# Fitting a minibinder to the strands of a UPF0311 protein

An exposed β-sheet poses an awkward chemical problem: small, nonpolar and charged side chains lie side by side, and a partner must cover the greasy parts without stranding a charge. Our target, UPF0311 protein E6G85_21560 from Alphaproteobacteria, offers a site made mostly of such strands. The binder has 94 residues.

Target sequence: MAVRPRAAQCGPTETMNQVRKTASSDTPMPEIKTEFLFTLALELEVSNLGNMPYGTRRVGRFVAGSFDGPKVKGMVLPGGACWMLLRSDDVLEIEARITLETDDKQQIHMSWKAFRHGPKEVIDRLNRSEIVDAETYYFRATPYFETSSGKYSWMNRICSIATGSRTAGKRTFDVFQVL

Starting binder: SLIAHSKDLKVSPDAEKVIEQLKKAVKDMGLDVNFAPSNEELVKEVKLALKNGNYDVFIRLKYPNGEPAGTLSVKFFKEDGKHIARIIGIRLND

A model of the two together, with the target as the first chain:
Amino acid sequence: MAVRPRAAQCGPTETMNQVRKTASSDTPMPEIKTEFLFTLALELEVSNLGNMPYGTRRVGRFVAGSFDGPKVKGMVLPGGACWMLLRSDDVLEIEARITLETDDKQQIHMSWKAFRHGPKEVIDRLNRSEIVDAETYYFRATPYFETSSGKYSWMNRICSIATGSRTAGKRTFDVFQVL
Amino acid sequence: SLIAHSKDLKVSPDAEKVIEQLKKAVKDMGLDVNFAPSNEELVKEVKLALKNGNYDVFIRLKYPNGEPAGTLSVKFFKEDGKHIARIIGIRLND
């Protein structure tokens, strides 16, 4: 029962589904296009809260950070954090919030959910603070932005994805806009 | 609360010389601050940054009186076989 597109495109609405059935057999699948936004670099300090009934809780406080991209760049304001849950299936579930300050002094709120997992040997190397090829593990995030800045208001209207990497005490994300 | 403008430096492959280049760049920005970590402490991380080529270093700063001043953010990368240290900015404490 492997990978099926969710034809839950909602079950067929009668009219639209019928029209698309005759055309869709000859139509190539659409692609998701992306554009690089910025690289985010974060330094964090981790508190281990221990084992809960539903997993191991860690909290990371972001103590420094910067972001650098062709349309937006600057520094991370203090006070942000991430909440990490190591699930029983060894997936690290992450929720995070930060405030970005651009080099022209505008403020952007950024939040994301992420998943990180990989082969035990690879994760063990990360835990020893080794530099590990990010292609050998899964670390992906879905960022969201909000701002009252006029210049950066376009960020209120986009979906984003990010690929992450980890070293001891640091996290890096390459963030892309979905077009 | 203060963000300095971005500046790219061509840096030495020698970590101790890189640290001195960064200190000079910060001083040239008109800031009266010192790096809080010792050069010995910084050399280990700067060596990793030079080796890996895409690595961020966050350097704590202090005022001459010893009080914390803020943080310098530097992105290391290679361009045309040369080591580049991009000063992303400095955030001074409130």

All structures and outcomes here come from computation, not measurement. Each step makes one replacement in the binder and compares it with the baseline, the best design so far, which changes only when a replacement improves on it.

At the start, binder F58 lies across target A41, L42, E43, A64, G65 and K170. Binder E45 and R60 form salt bridges with target K170 and E43, respectively, while binder K75 and R86 both pair with target D68.

## Step 1: K75R

K75R makes a much poorer predicted binder. On binder strand 4, arginine keeps lysine's salt bridge to target D68 and also reaches target T39, touching it and hydrogen bonding to its backbone. Further contacts appear elsewhere, so the contacts do not explain the loss. Conserving a charge evidently does not guarantee a harmless replacement.

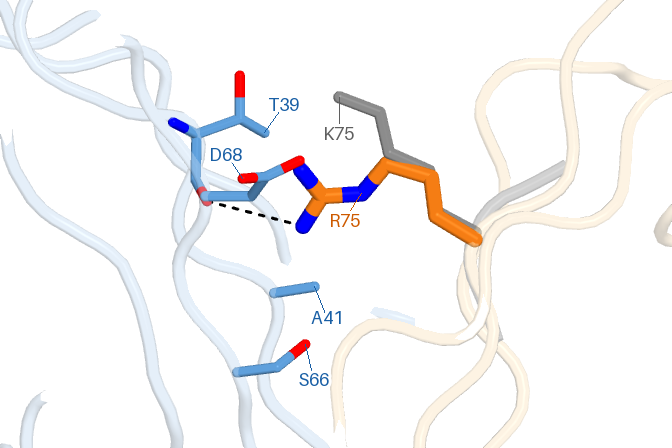
K75R beside target T39, A41, S66 and D68, with the old side chain gray, the new one orange and target residues blue. Dashes in these pictures mark polar contacts in a single prediction; only those that persist from model to model count as bonds in the text.

## Step 2: T71E

T71E brings a large predicted loss. Threonine, also on strand 4, only grazes target A64 and M75, and with glutamate the complex can no longer be modelled reliably. A carboxylate near these nonpolar side chains would probably shed water without finding a compensating partner.

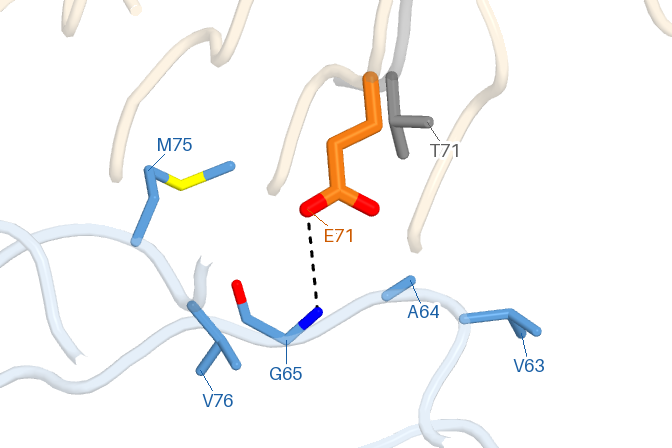
T71E near target V63, A64, G65 and M75.

## Step 3: F58Y

F58Y is predicted to be severely damaging. The phenylalanine on strand 3 covers the patch around target A41, A64 and G65, whereas the tyrosine variant has no dependable placement. Only a hydroxyl has been added, which suggests that the ring's tip lacks either room or a hydrogen-bonding partner.

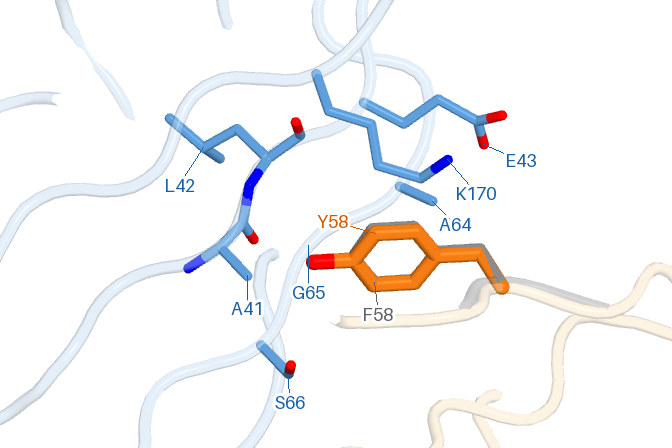
F58Y, laid onto the earlier design's pose, with target A41, E43, A64, G65 and K170.

## Step 4: T71I

With T71I, the modelled interaction gets stronger. Isoleucine rests against target A64, which threonine only brushed. It keeps the β-branching that suits a strand but exchanges the hydroxyl for more hydrocarbon. Together with the glutamate result, this points to a nonpolar preference here. I71 joins the baseline.

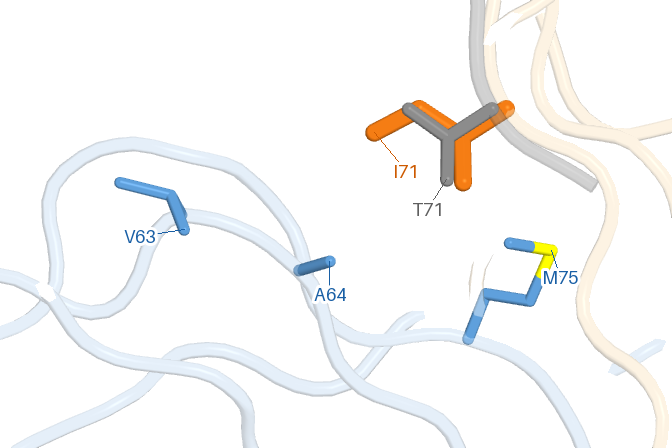
T71I beside target V63, A64 and M75.

## Step 5: R91N

R91N causes a large predicted loss. The long arginine on strand 5 leans on target M75, while asparagine scarcely reaches M75, V76 or P78. The hydrogen bond from binder S73 to target S66 also disappears. Reach probably matters, although the positive charge is removed at the same time.

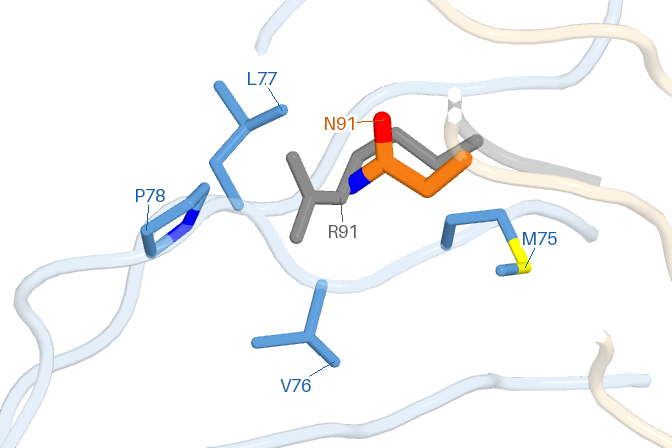
R91N near target M75, V76, L77 and P78.

## Step 6: L2S

L2S is predicted to be tolerated, without improving the baseline. Leucine, on strand 1, lies against target M75, E101 and K105. Serine trades that packing for hydrogen bonds to E101 and K105, and the binder's backbone hydrogen bond to K105 survives. The polar contacts may offset the lost nonpolar ones.

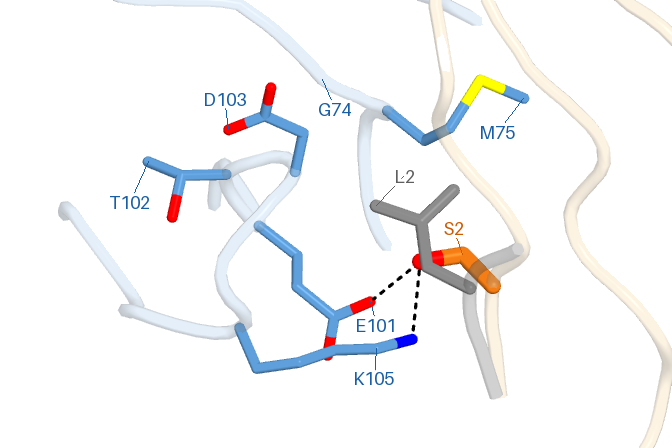
L2S among target M75, E101, T102, D103 and K105.

## Step 7: S73Q

The modelled interaction gets much weaker with S73Q. Glutamine keeps serine's hydrogen bond from strand 4 to target S66 and adds contact with target G65. Other contacts shift, however: among the changes, binder I88 leaves target D68 and binder R91 leaves target M75. The longer side chain may crowd a closely fitted spot and displace the sheet.

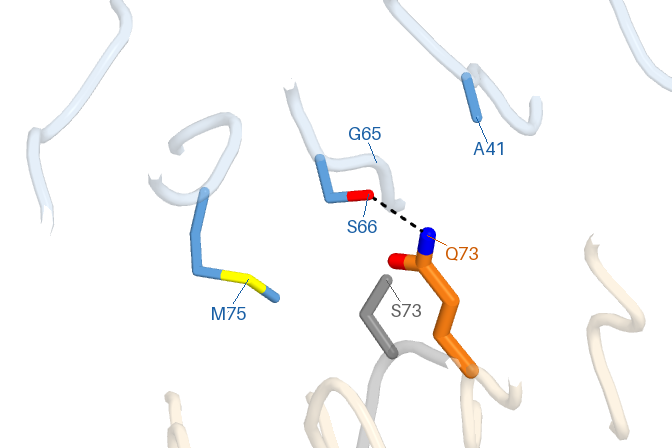
S73Q beside target A41, G65, S66 and M75.

## Step 8: L2V

L2V leaves predicted binding about the same, so leucine stays. Valine still touches target M75 and E101 and keeps the backbone hydrogen bond to target K105, though it no longer packs against that lysine. Elsewhere, binder S6 gains a hydrogen bond to target K73, and binder K75 loses its salt bridge to target D68. These changes may roughly cancel.

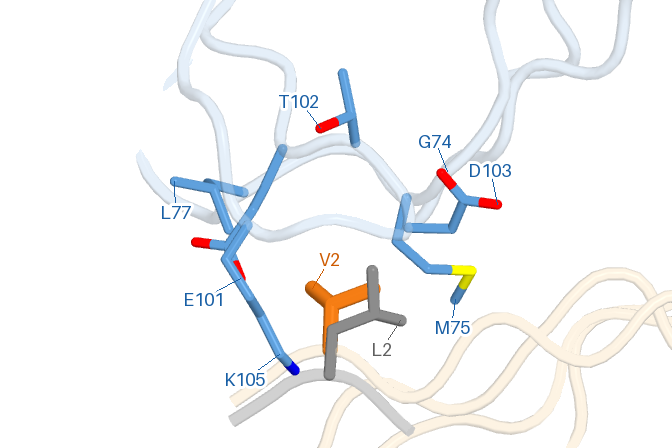
L2V among target M75, L77, E101 and K105.

## Step 9: Y55T

Y55T gives neither a predicted gain nor a loss, and is not kept. Tyrosine on strand 3 touches target T167, while threonine makes no consistent contact with the target. The ring's contact therefore seems to contribute little.

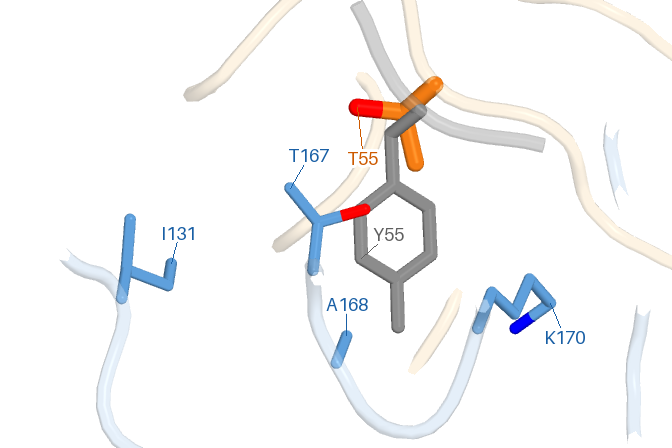
Y55T near target I131, T167, A168 and K170.

## Step 10: D56F

D56F yields a better predicted binder. Aspartate on strand 3 contacts only target A41, but phenylalanine spreads over T39, A41, S66, F67 and D68. Binder L48 also meets target I131, binder K75 settles against target D68, and binder I88 shifts from target S66 to G74.

The ring plausibly buries a surface that aspartate left uncovered, while removing a negative charge from the neighborhood of D68. The baseline now carries both I71 and F56.

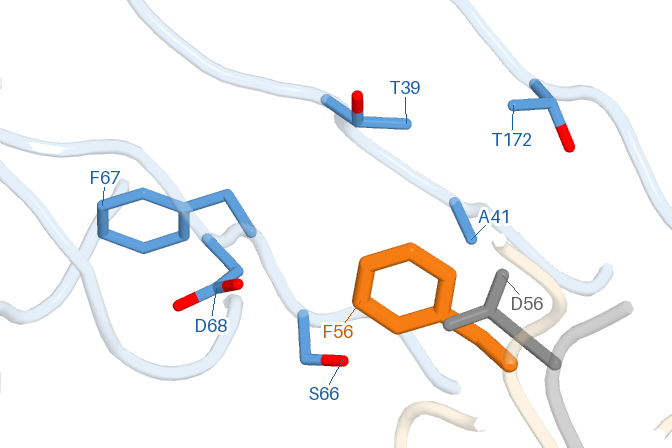
D56F over target T39, A41, S66, F67 and D68.

## Step 11: H5E

H5E is predicted to be neutral and is left behind. Neither histidine nor glutamate holds a lasting contact with the target from this binder loop, which probably explains why the added charge matters so little.

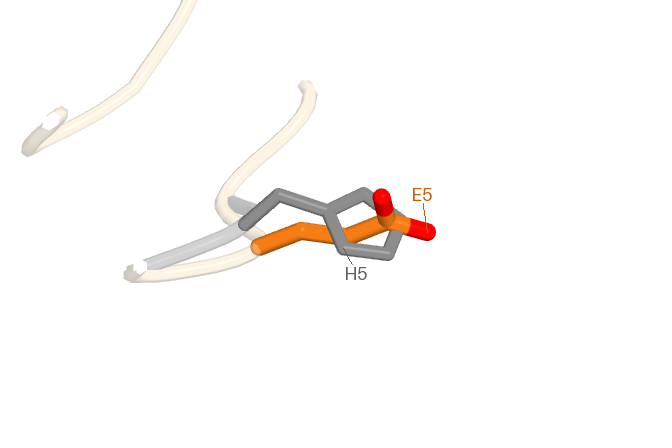
H5E, with no target residue close enough to be drawn.

## Step 12: F56E

F56E produces a large predicted loss. The ring's broad footprint shrinks to target A41 alone, and binder I88 moves from target G74 back to S66. Glutamate likely pays for the lost packing, and may also carry its charge closer to target D68 than the original aspartate did.

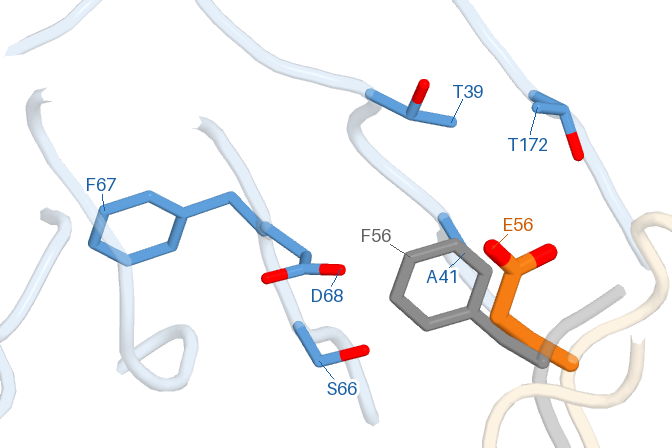
F56E over target T39, A41, S66, F67 and D68.

## Step 13: R86W

The R86W variant is a far poorer predicted binder. Tryptophan on strand 5 lies against target D68 and K73 but cannot reproduce arginine's salt bridge to D68. In addition, binder E45 ends up near the like-charged target E43, and binder I88 and R91 lose packing contacts. Aromatic bulk appears to be a poor substitute for a charge partner here.

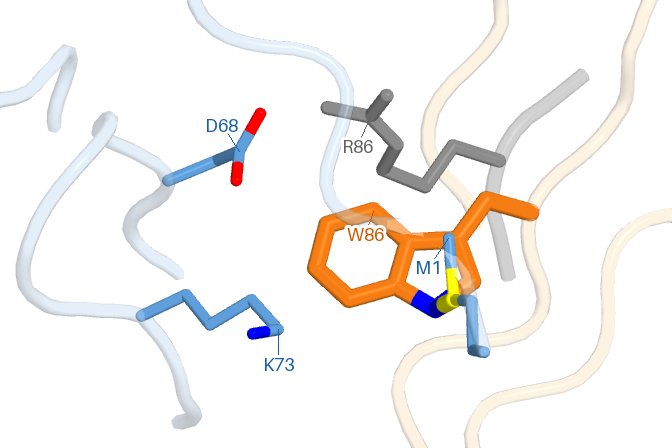
R86W beside target M1, D68 and K73.

## Step 14: F56N

F56N is predicted to be damaging, though less so than F56E. Asparagine likewise touches only target A41, and binder K75 loses its packing against target D68. Because asparagine is uncharged, avoiding a negative charge is apparently not enough: the ring's coverage seems important in itself.

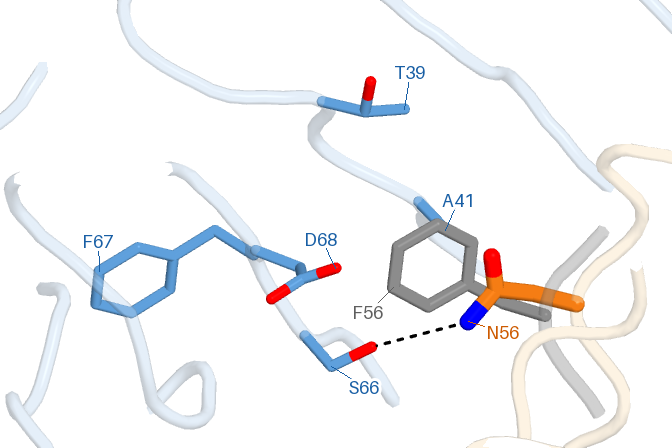
F56N over target T39, A41, S66, F67 and D68.

## Step 15: L2Q

With L2Q, the modelled interaction is essentially unchanged, and leucine again remains. Glutamine touches target M75 and hydrogen bonds to E101 and to the backbone of E101 and T102. Every residue tried here preserves the backbone hydrogen bond to target K105, which may be why the side chain can vary so freely.

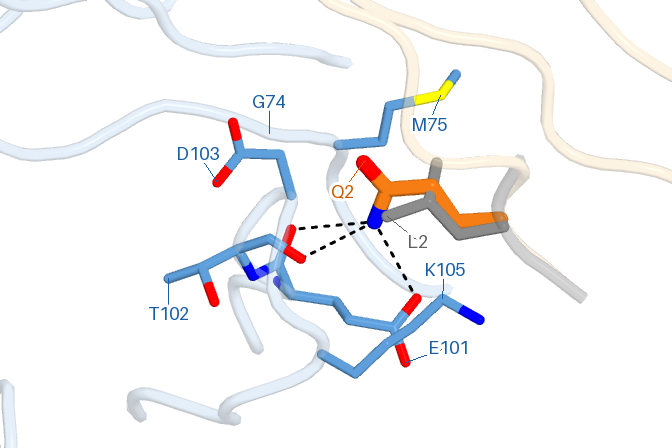
L2Q among target M75, E101, T102 and K105.

## Step 16: S73A

S73A is predicted to be tolerated but offers no advantage, so serine stays. Alanine retains the contact with target M75 and gives up the hydrogen bond to target S66, which binder F58 now touches. Glutamine kept that bond and still brought a large predicted loss, so small size seems to matter more than the hydroxyl.

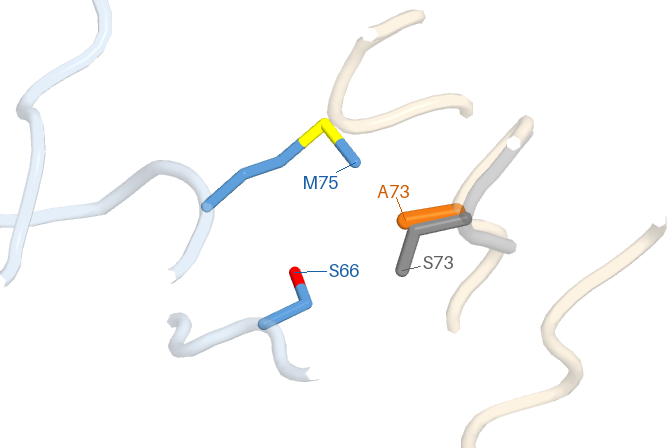
S73A beside target S66 and M75.

## Step 17: I90H

I90H results in a predicted loss. On strand 5, both side chains only skim target M75, so direct contacts explain little. Binder L48 does lose its contact with target I131, hinting at an indirect effect on how the binder sits.

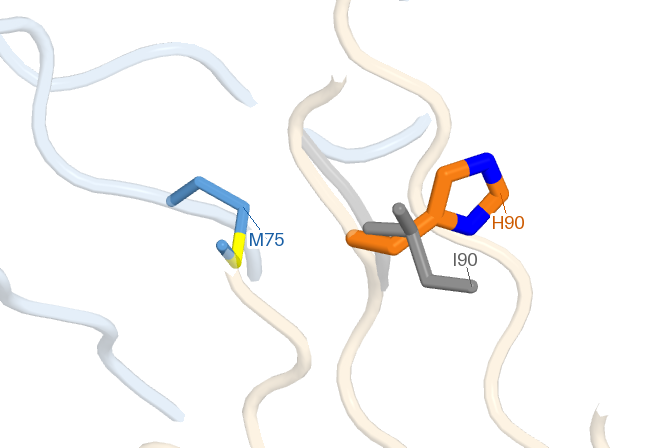
I90H near target M75.

## Step 18: F58R

F58R is predicted to be highly damaging. Phenylalanine's contacts with target A41, E43, A64, G65 and K170 give way to a complex with no trustworthy arrangement. Arginine might seem a match for E43, but it would also bring charge to the alanine and glycine patch and near K170. As with tyrosine, a polar group appears unwelcome.

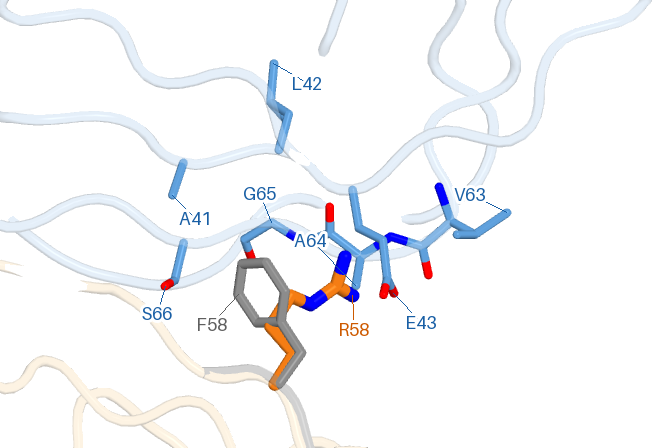
F58R, laid onto the earlier design's pose, with target A41, L42, E43, A64 and G65.

## What the target wants from a binder

The best design carries T71I and D56F. It is a much better predicted binder than the starting design, and its interface is modelled with confidence.

Final binder: SLIAHSKDLKVSPDAEKVIEQLKKAVKDMGLDVNFAPSNEELVKEVKLALKNGNYFVFIRLKYPNGEPAGILSVKFFKEDGKHIARIIGIRLND

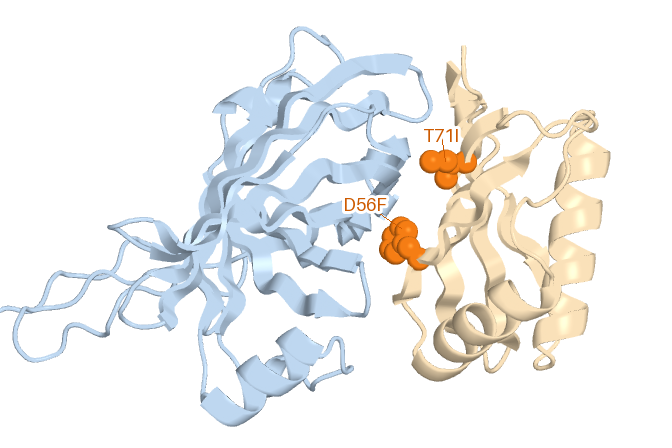
The whole final complex, with the target pale blue, the binder pale orange and the side chains that differ from the start as orange spheres.

The predictions favor phenylalanines at binder positions 56 and 58, covering the target strands around A41 and A64 through D68. Beside them they favor a small residue at 73, either serine or alanine, and isoleucine at 71 and 90, although neither isoleucine makes a firm target contact in the final model.

Around this center, the models favor lysine at binder position 75 and arginine at 86, both paired with target D68. They also favor arginine at 91, which in the final complex lies along target M75 and L77, hydrogen bonds to the backbone of V76 and forms a salt bridge with E101. Binder E45 and R60 pair with target K170 and E43, but neither is tested by replacement. Binder positions 2, 5 and 55 accept the alternatives tried.

The predictions argue against polar or charged side chains at binder positions 56 and 58, glutamate at 71, extra length at 73, arginine at 75, histidine at 90, and giving up the arginines at 86 and 91. They favor close nonpolar coverage of the central strands, bordered by well-placed charge partners.